Scientist: The target is 1,4-dihydroxy-2-naphthoyl-CoA hydrolase from Prochlorococcus marinus.

Target sequence: MKPADWLILQKKVRFGDCDSAGVIHFHNLLKWSHEAWEESIEIYGIPSQDIFPDFSIRKSQIIFPIVNCEANFLAPIKIGDLLKVKIVPHKINTHLFQVNSFFIKNGNKVAEGKIIHCSLDIDSRDKIELPDQLERWIEASNVSTNLKEC

Starting minibinder: HRSRLDVDRERRRAVLTIDVDAGDDPPLWLANFDRGLRLLSRFFPVLRRLFRQGIPFTFSIDFHFR

All structures and outcomes here are computed predictions, with nothing measured.

What consequence does P27S with F59T have for binding? The binder's loop residue Pro27 touches the target's Pro65 and makes a backbone hydrogen bond with its Ile66. Phe59, on the binder's third strand, meets target Phe26, Leu30, Ala71 and Phe73.

Colleague: Predicted binding becomes stronger, making this mutant the current lead. Ser27 trades the proline's contacts for target Ile63 and Ile122, while Thr59 keeps only the backbone bond to Ala71. Binder Trp29 also reaches target Phe52, so a resettled loop may outweigh the lost packing.

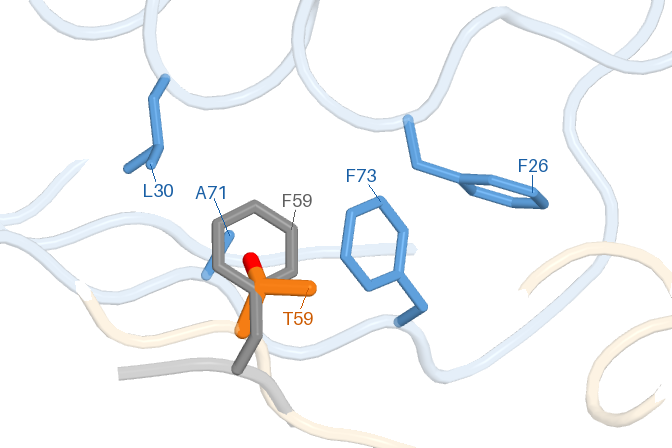
F59T beside target Phe26, Leu30, Ala71 and Phe73, with the old side chain gray, the new one orange and the target blue. The close-ups each come from a single predicted structure, whose polar contacts are dashed; only those that persist from model to model count as bonds in the text.

Scientist: If the F33I and T59Y mutant were made, would it lose grip? Phe33, on the binder's helix, touches target Leu30, Lys31, His34, Ile66 and Cys69; Thr59 has just that backbone bond.

Colleague: No, its predicted grip stays about the same, so the current lead stands. Tyr59 recovers the earlier ring's contacts and hydrogen-bonds to the target's Phe26 backbone, but Ile33 reaches only Ile66. Gain and loss may cancel.

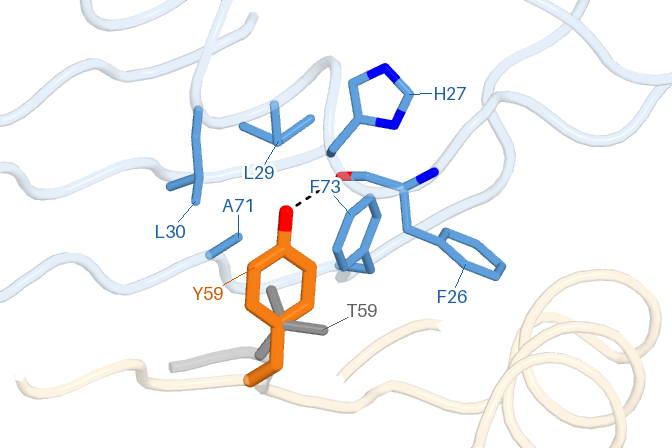
T59Y near target Phe26, Leu30, Ala71 and Phe73.

Scientist: If we swap in D25Y and P26Y, does the binder hold on differently? In its loop, Asp25 grazes target Arg125, and Pro26 lies against Ile63, Pro65, Leu120 and Arg125.

Colleague: Yes, it is predicted to lose hold, and neither is kept. Tyr25 finds no lasting partner, and Tyr26 misses target Pro65. Compact, rigid proline may fit here better than a bulky ring.

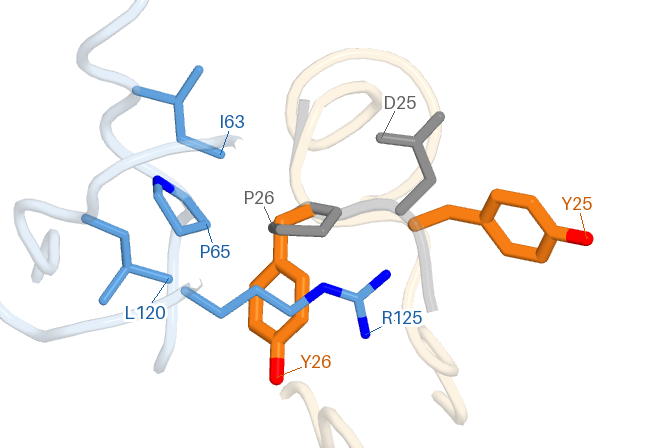
P26Y and D25Y with target Ile63, Pro65, Leu120 and Arg125.

Scientist: Would P56Y with T58D hurt the grip? On the binder's strand, Pro56 brushes target Phe73, while Thr58 touches Glu70 and hydrogen-bonds to Asn72.

Colleague: No, binding is expected to hold about steady, and the current lead stays. Tyr56 covers the target from Phe73 to Pro76. Asp58 loses the hydrogen bond and brings negative charge near target Glu70, perhaps offsetting that packing.

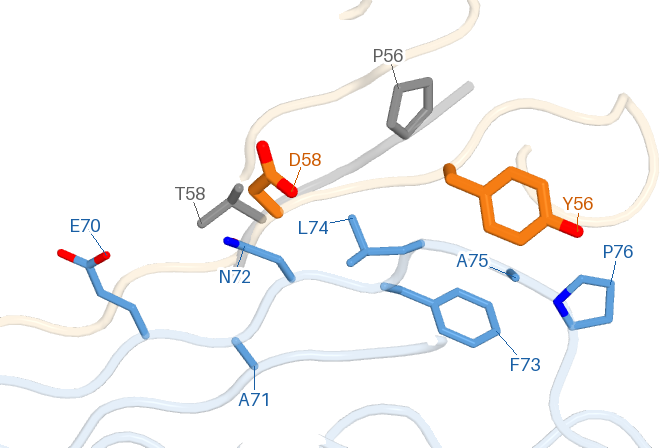
T58D and P56Y along target Glu70 to Pro76.

Scientist: What do R11K and F44W do to binding? The binder's loop residue Arg11 forms a salt bridge with target Glu70, and its helical Phe44 touches target Asp19, Val23, His25 and Phe26.

Colleague: Predicted binding is essentially unchanged, so neither carries forward. Trp44 hydrogen-bonds to target Asp19 and packs more broadly, but Lys11 loses the salt bridge, possibly an even trade.

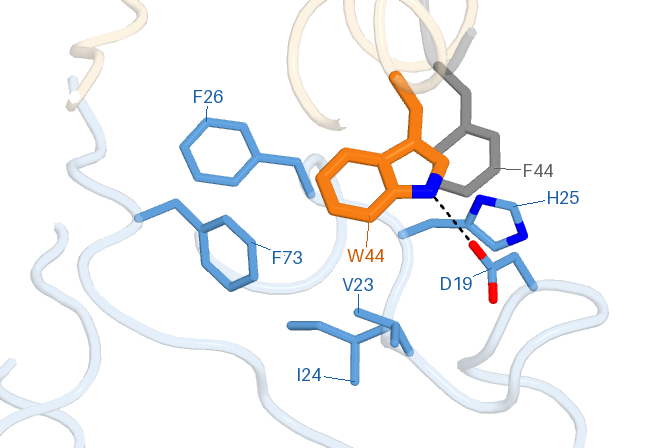
F44W among target Asp19, Val23, His25 and Phe26.

Scientist: Would a mutant with S60I and D62N lose grip? On the binder's strand, Ser60 skims target Asn68, Cys69 and Glu70, and Asp62 hydrogen-bonds to Asn68.

Colleague: No, its predicted grip tightens, and it becomes the current lead. Ile60 rests against target Glu70, and Asn62 keeps the bond to Asn68. Isoleucine favors strand conformations, and asparagine removes a negative charge facing a strand that carries a glutamate. Either could contribute.

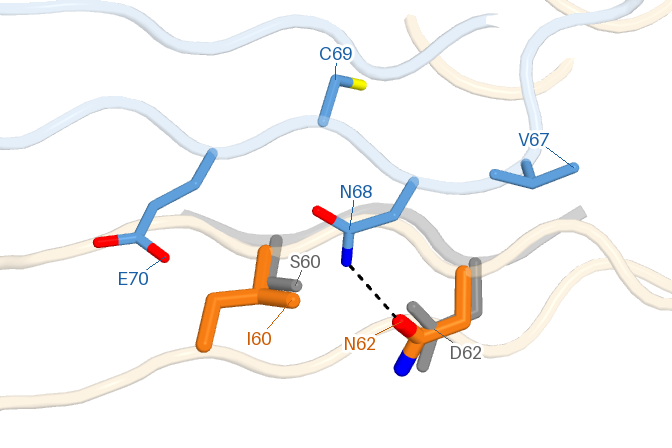
S60I and D62N opposite target Val67 to Glu70.

Scientist: With P26D and S27W, does the binder hold on differently? Its Pro26 still meets target Ile63, Pro65, Leu120 and Arg125, and Ser27 touches Ile122.

Colleague: Yes, its modelled hold weakens, so both are dropped. Trp27 takes over the proline's partners, leaving Asp26 without a stable contact, while binder Trp29 loses target Phe52 and Phe64. The new ring may displace its neighbor.

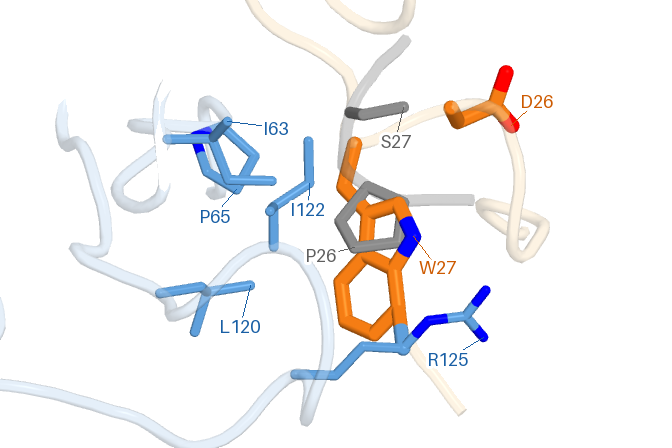
S27W and P26D with target Ile63, Pro65, Leu120, Ile122 and Arg125.

Scientist: Would F33H with F57W hurt the grip? Binder Phe33 touches target Leu30, Lys31, His34 and Ile66. Phe57, on the binder's strand, sits against target Phe26 and Phe73.

Colleague: Yes, predicted binding weakens greatly, and the current lead stays. Trp57 keeps the same partners, but His33 has no consistent contact. Putting polar histidine in a largely hydrophobic patch is a likely cause, though tryptophan's bulk could also matter.

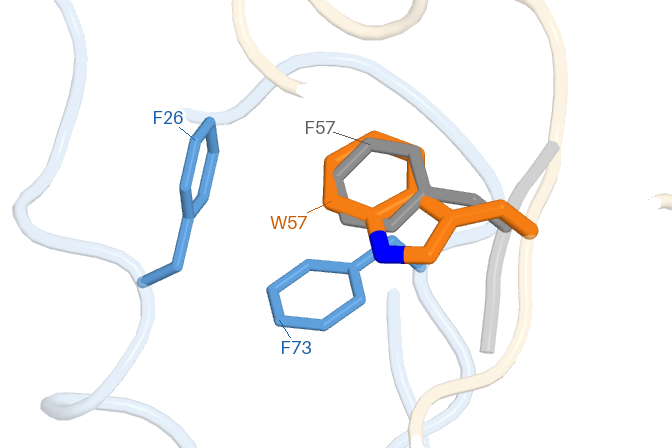
F57W beside target Phe26 and Phe73.

Scientist: What consequence do F57I and T58S have? Binder Phe57 contacts those same rings and pairs with the backbone of target Phe73; Thr58 touches target Glu70 and hydrogen-bonds to Asn72.

Colleague: Computed binding becomes much weaker, so this mutant is set aside. Ile57 preserves the contacts, while Ser58 merely touches Asn72. The binder's distant loop also loses target Pro65, Leu120 and Ile122. Losing threonine's hydrogen bond and strand-favoring branch may matter, but the local contacts hardly explain so large a drop.

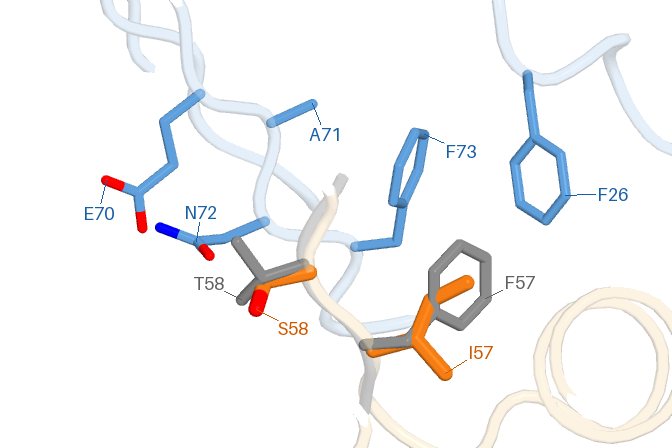
F57I and T58S with target Phe26, Glu70, Asn72 and Phe73.

Scientist: If W29Y and F44I were made, would the binder lose grip? On its helix, Trp29 meets target Phe52, Phe64, Pro65, Ile66 and His117, and Phe44 meets target Asp19, Val23, His25 and Phe26.

Colleague: Yes, its predicted grip loosens, and neither is kept. Tyr29 gains target Phe55 but loses Ile66 and His117, and Ile44 retains only His25 and Phe26. Both smaller side chains probably fill their sites less well.

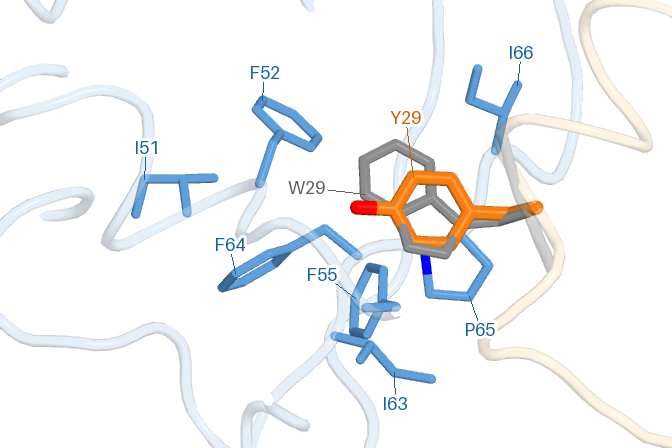
W29Y among target Phe52, Phe55, Phe64, Pro65 and Ile66.

Scientist: If we swap in F44Q and F57I, does the hold change? Binder Phe44 and Phe57 both touch target Phe26, the former also meeting Asp19, Val23 and His25, the latter Phe73.

Colleague: Yes, it is predicted to hold on better, and this is now the current lead. Gln44 hydrogen-bonds to target Asp19 and the backbones of Ile24 and Phe26, while Ile57 keeps its predecessor's contacts. The amide plausibly satisfies polar groups that phenylalanine cannot, though its effect isn't isolated. F57I is evidently tolerable here, which casts suspicion on T58S, or that combination, in the earlier drop.

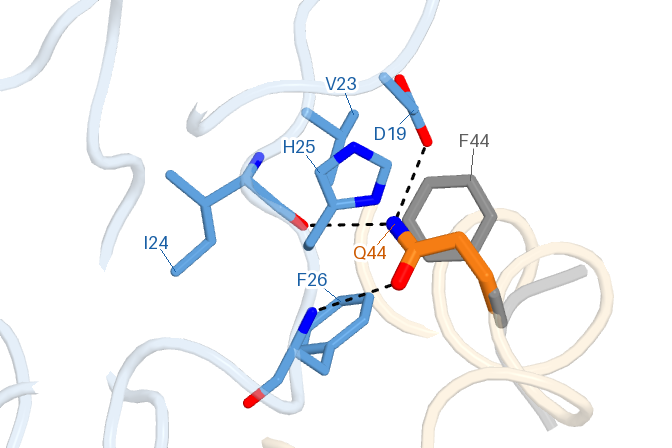
F44Q with target Asp19 and Val23 to Phe26.

Scientist: Would L37T with T58R hurt the grip? The binder's helical Leu37 touches target His27 and Lys31, and Thr58 still engages target Glu70 and Asn72.

Colleague: Yes, it is expected to weaken binding, so the current lead stands. Arg58 forms a salt bridge with Glu70 and keeps the Asn72 hydrogen bond, but Thr37 touches only target Leu30. Poorer helix packing may outweigh the new charge pair.

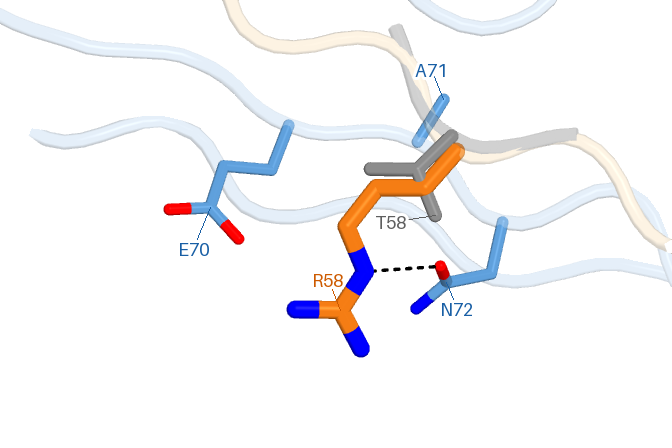
T58R opposite target Glu70, Ala71 and Asn72.

Scientist: What do L37S and R52Q do to binding? Binder Leu37 has those same contacts, and Arg52, further along the helix, hydrogen-bonds to the target's Ala21 backbone.

Colleague: Predicted binding becomes slightly weaker, and both are dropped. Ser37 keeps only target His27, and Gln52 exchanges the hydrogen bond for contact with Val23. Again, a small polar residue may be a poor replacement for leucine.

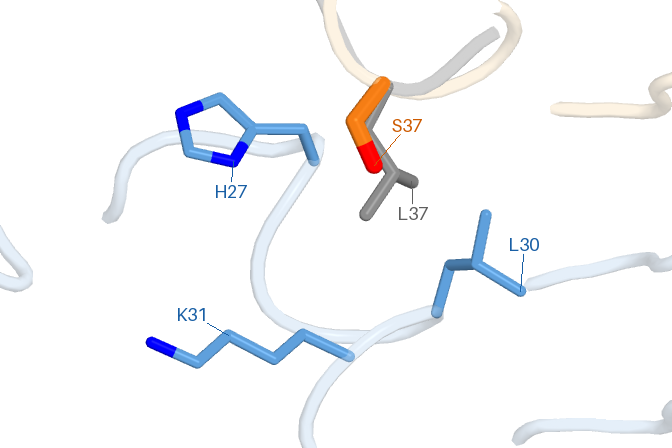
L37S near target His27, Leu30 and Lys31.

Scientist: Would the F51W and T59V mutant lose grip? The binder's helical Phe51 covers target Phe26 and Phe73 through Pro76, while Thr59 pairs with the backbone of target Ala71.

Colleague: No, its modelled grip stays about the same, and the current lead remains. Trp51 adds target Val23, and Val59 keeps the backbone bond. Phenylalanine seems to cover this patch adequately already.

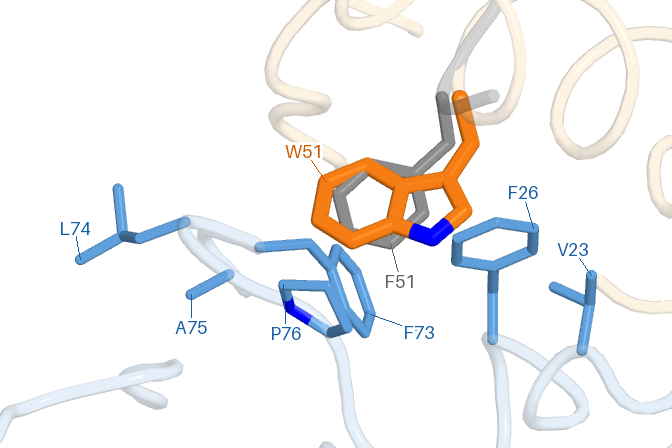
F51W with target Val23, Phe26 and Phe73 to Pro76.

Scientist: With D34E and S41A in its helix, does the binder hold on differently? Asp34 has no regular partner on the target, and Ser41 touches target His27.

Colleague: Not really; the prediction is much as before, so neither carries forward. Glu34 stays unengaged and Ala41 still meets His27, suggesting the serine hydroxyl is dispensable.

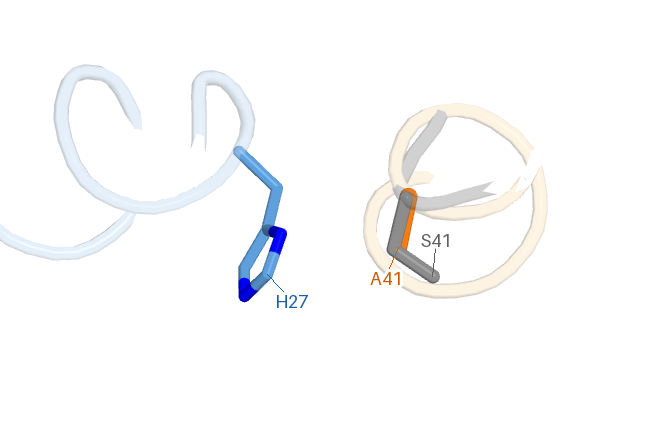
S41A beside target His27.

Scientist: Would P26A with R48N hurt the grip? Binder Pro26 lies against target Ile63, Pro65, Leu120 and Arg125. Arg48, on the binder's helix, forms a salt bridge with target Asp19 and touches Val23.

Colleague: No, predicted binding holds roughly steady, leaving the current lead in place. Ala26 only brushes the proline's partners, while Asn48 hydrogen-bonds to Asp19 and keeps Val23. A neutral hydrogen bond may suffice there, and a new salt bridge from binder Asp24 to target Arg125 may compensate in the loop.

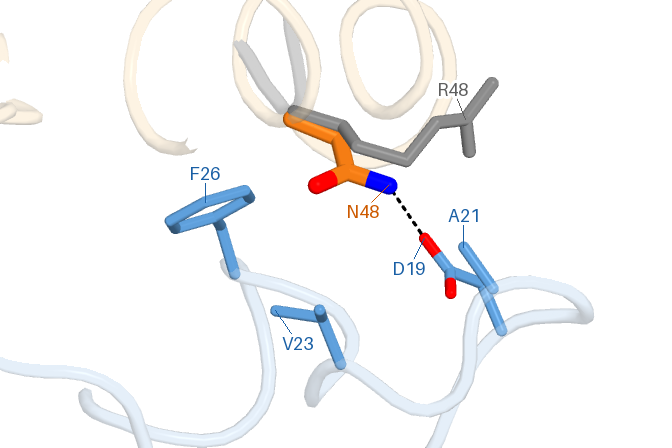
R48N with target Asp19, Ala21, Val23 and Phe26.

Scientist: What consequence do I60R and F63K have? On the binder's strand, Ile60 touches target Glu70, and Phe63 meets target Ile66, Val67 and Cys69.

Colleague: Computed binding becomes weaker, and neither is kept. Arg60 gains a salt bridge to Glu70, while Lys63 keeps the backbone pairing but trades target Cys69 for Pro65. Lysine's charge probably suits this hydrophobic stretch poorly, though losing isoleucine could also cost something.

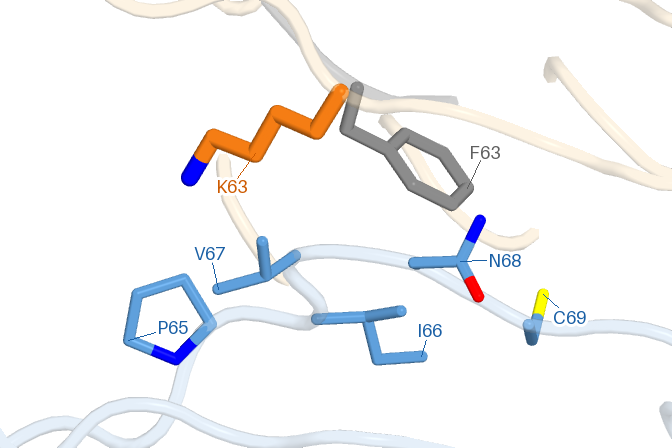
F63K along target Pro65 to Cys69.

Scientist: If T59F and F63Y were made, would the binder lose grip? Its Thr59 makes only the backbone bond to target Ala71, and Phe63 has the contacts just described.

Colleague: Yes, its predicted grip loosens slightly, so the current lead stays. Phe59 touches target Phe26 and Ala71, but Tyr63 loses Cys69, and binder Phe33 and Leu37 lose target Lys31. The restored ring may nudge the helix, or the added hydroxyl may fit poorly.

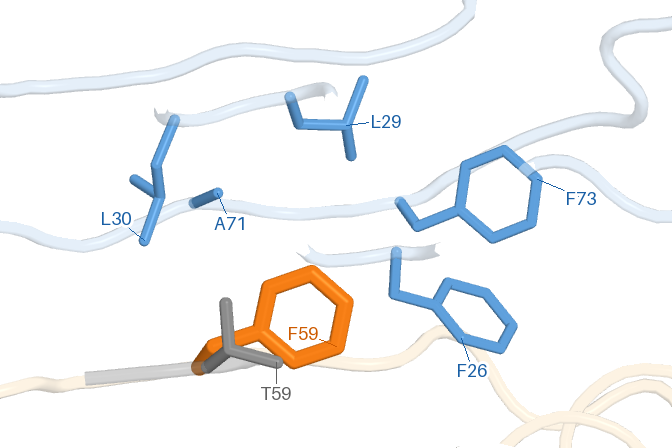
T59F near target Phe26, Leu30, Ala71 and Phe73.

Scientist: If we swap in P26N and F51V, does the hold change? Binder Pro26 touches target Ile63, Pro65, Leu120 and Arg125; Phe51 covers target Phe26 and Phe73 through Pro76.

Colleague: Not really; predicted binding is about the same, and neither is adopted. Asn26 keeps Ile63 and Leu120, and Val51 keeps Phe26 and Phe73. The contacts don't explain why losing that much packing costs so little.

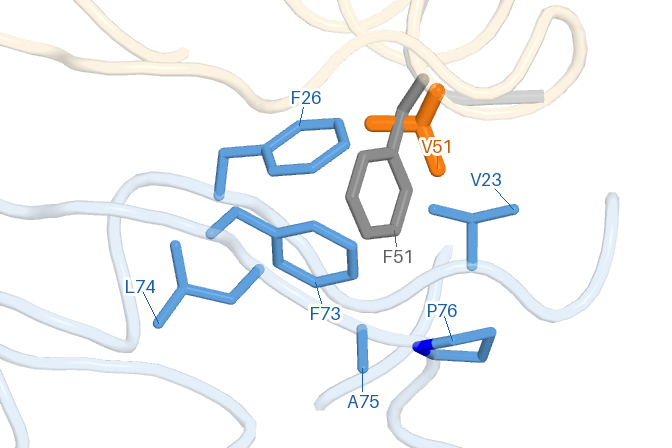
F51V with target Val23, Phe26 and Phe73 to Pro76.

Scientist: Which design comes out best overall?

Colleague: The one carrying P27S, F44Q, F57I, F59T, S60I and D62N. It is predicted to be far better than the start, with a confidently modelled interface.

Its sequence is: HRSRLDVDRERRRAVLTIDVDAGDDPSLWLANFDRGLRLLSRFQPVLRRLFRQGIPITTIINFHFR

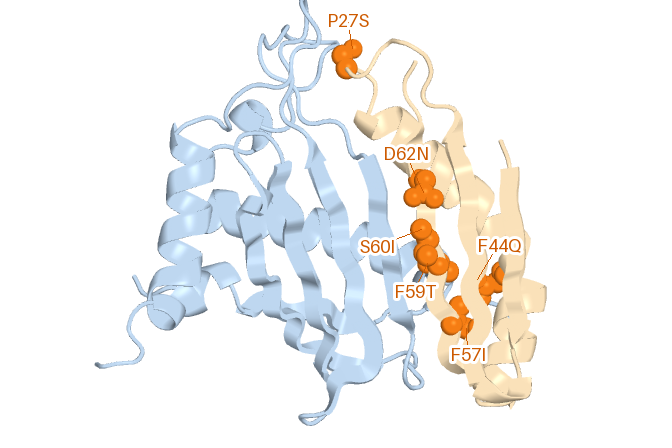
The whole final complex, with the target pale blue, the binder pale orange and side chains that differ from the start as orange spheres.

Scientist: So what does this target want from a binder?

Colleague: The predictions favor a strand whose positions 57, 59, 61 and 63 pair with the backbones of target Phe73, Ala71, Cys69 and Val67. Branched isoleucine and threonine suit positions 57 to 61, and neither 57 nor 59 needs a ring. Binder Thr58 and Asn62 supply hydrogen bonds to target Asn72 and Asn68, while Phe63 covers a hydrophobic stretch.

Alongside it, they favor a helix with large hydrophobic side chains at 29, 33 and 37, and polar ones at 44 and 48 that can bond to target Asp19. Glutamine at 44 also reaches the target's backbone, while position 51 accepts hydrophobic residues of varied size.

They disfavor histidine at binder position 33, small polar residues at 37, serine at 58, lysine at 63 and bulky rings at 26 or 27. Because substitutions come in pairs, each of these preferences is an inference. Across the series, extra contacts or a new salt bridge do not reliably improve predicted binding when existing packing is lost.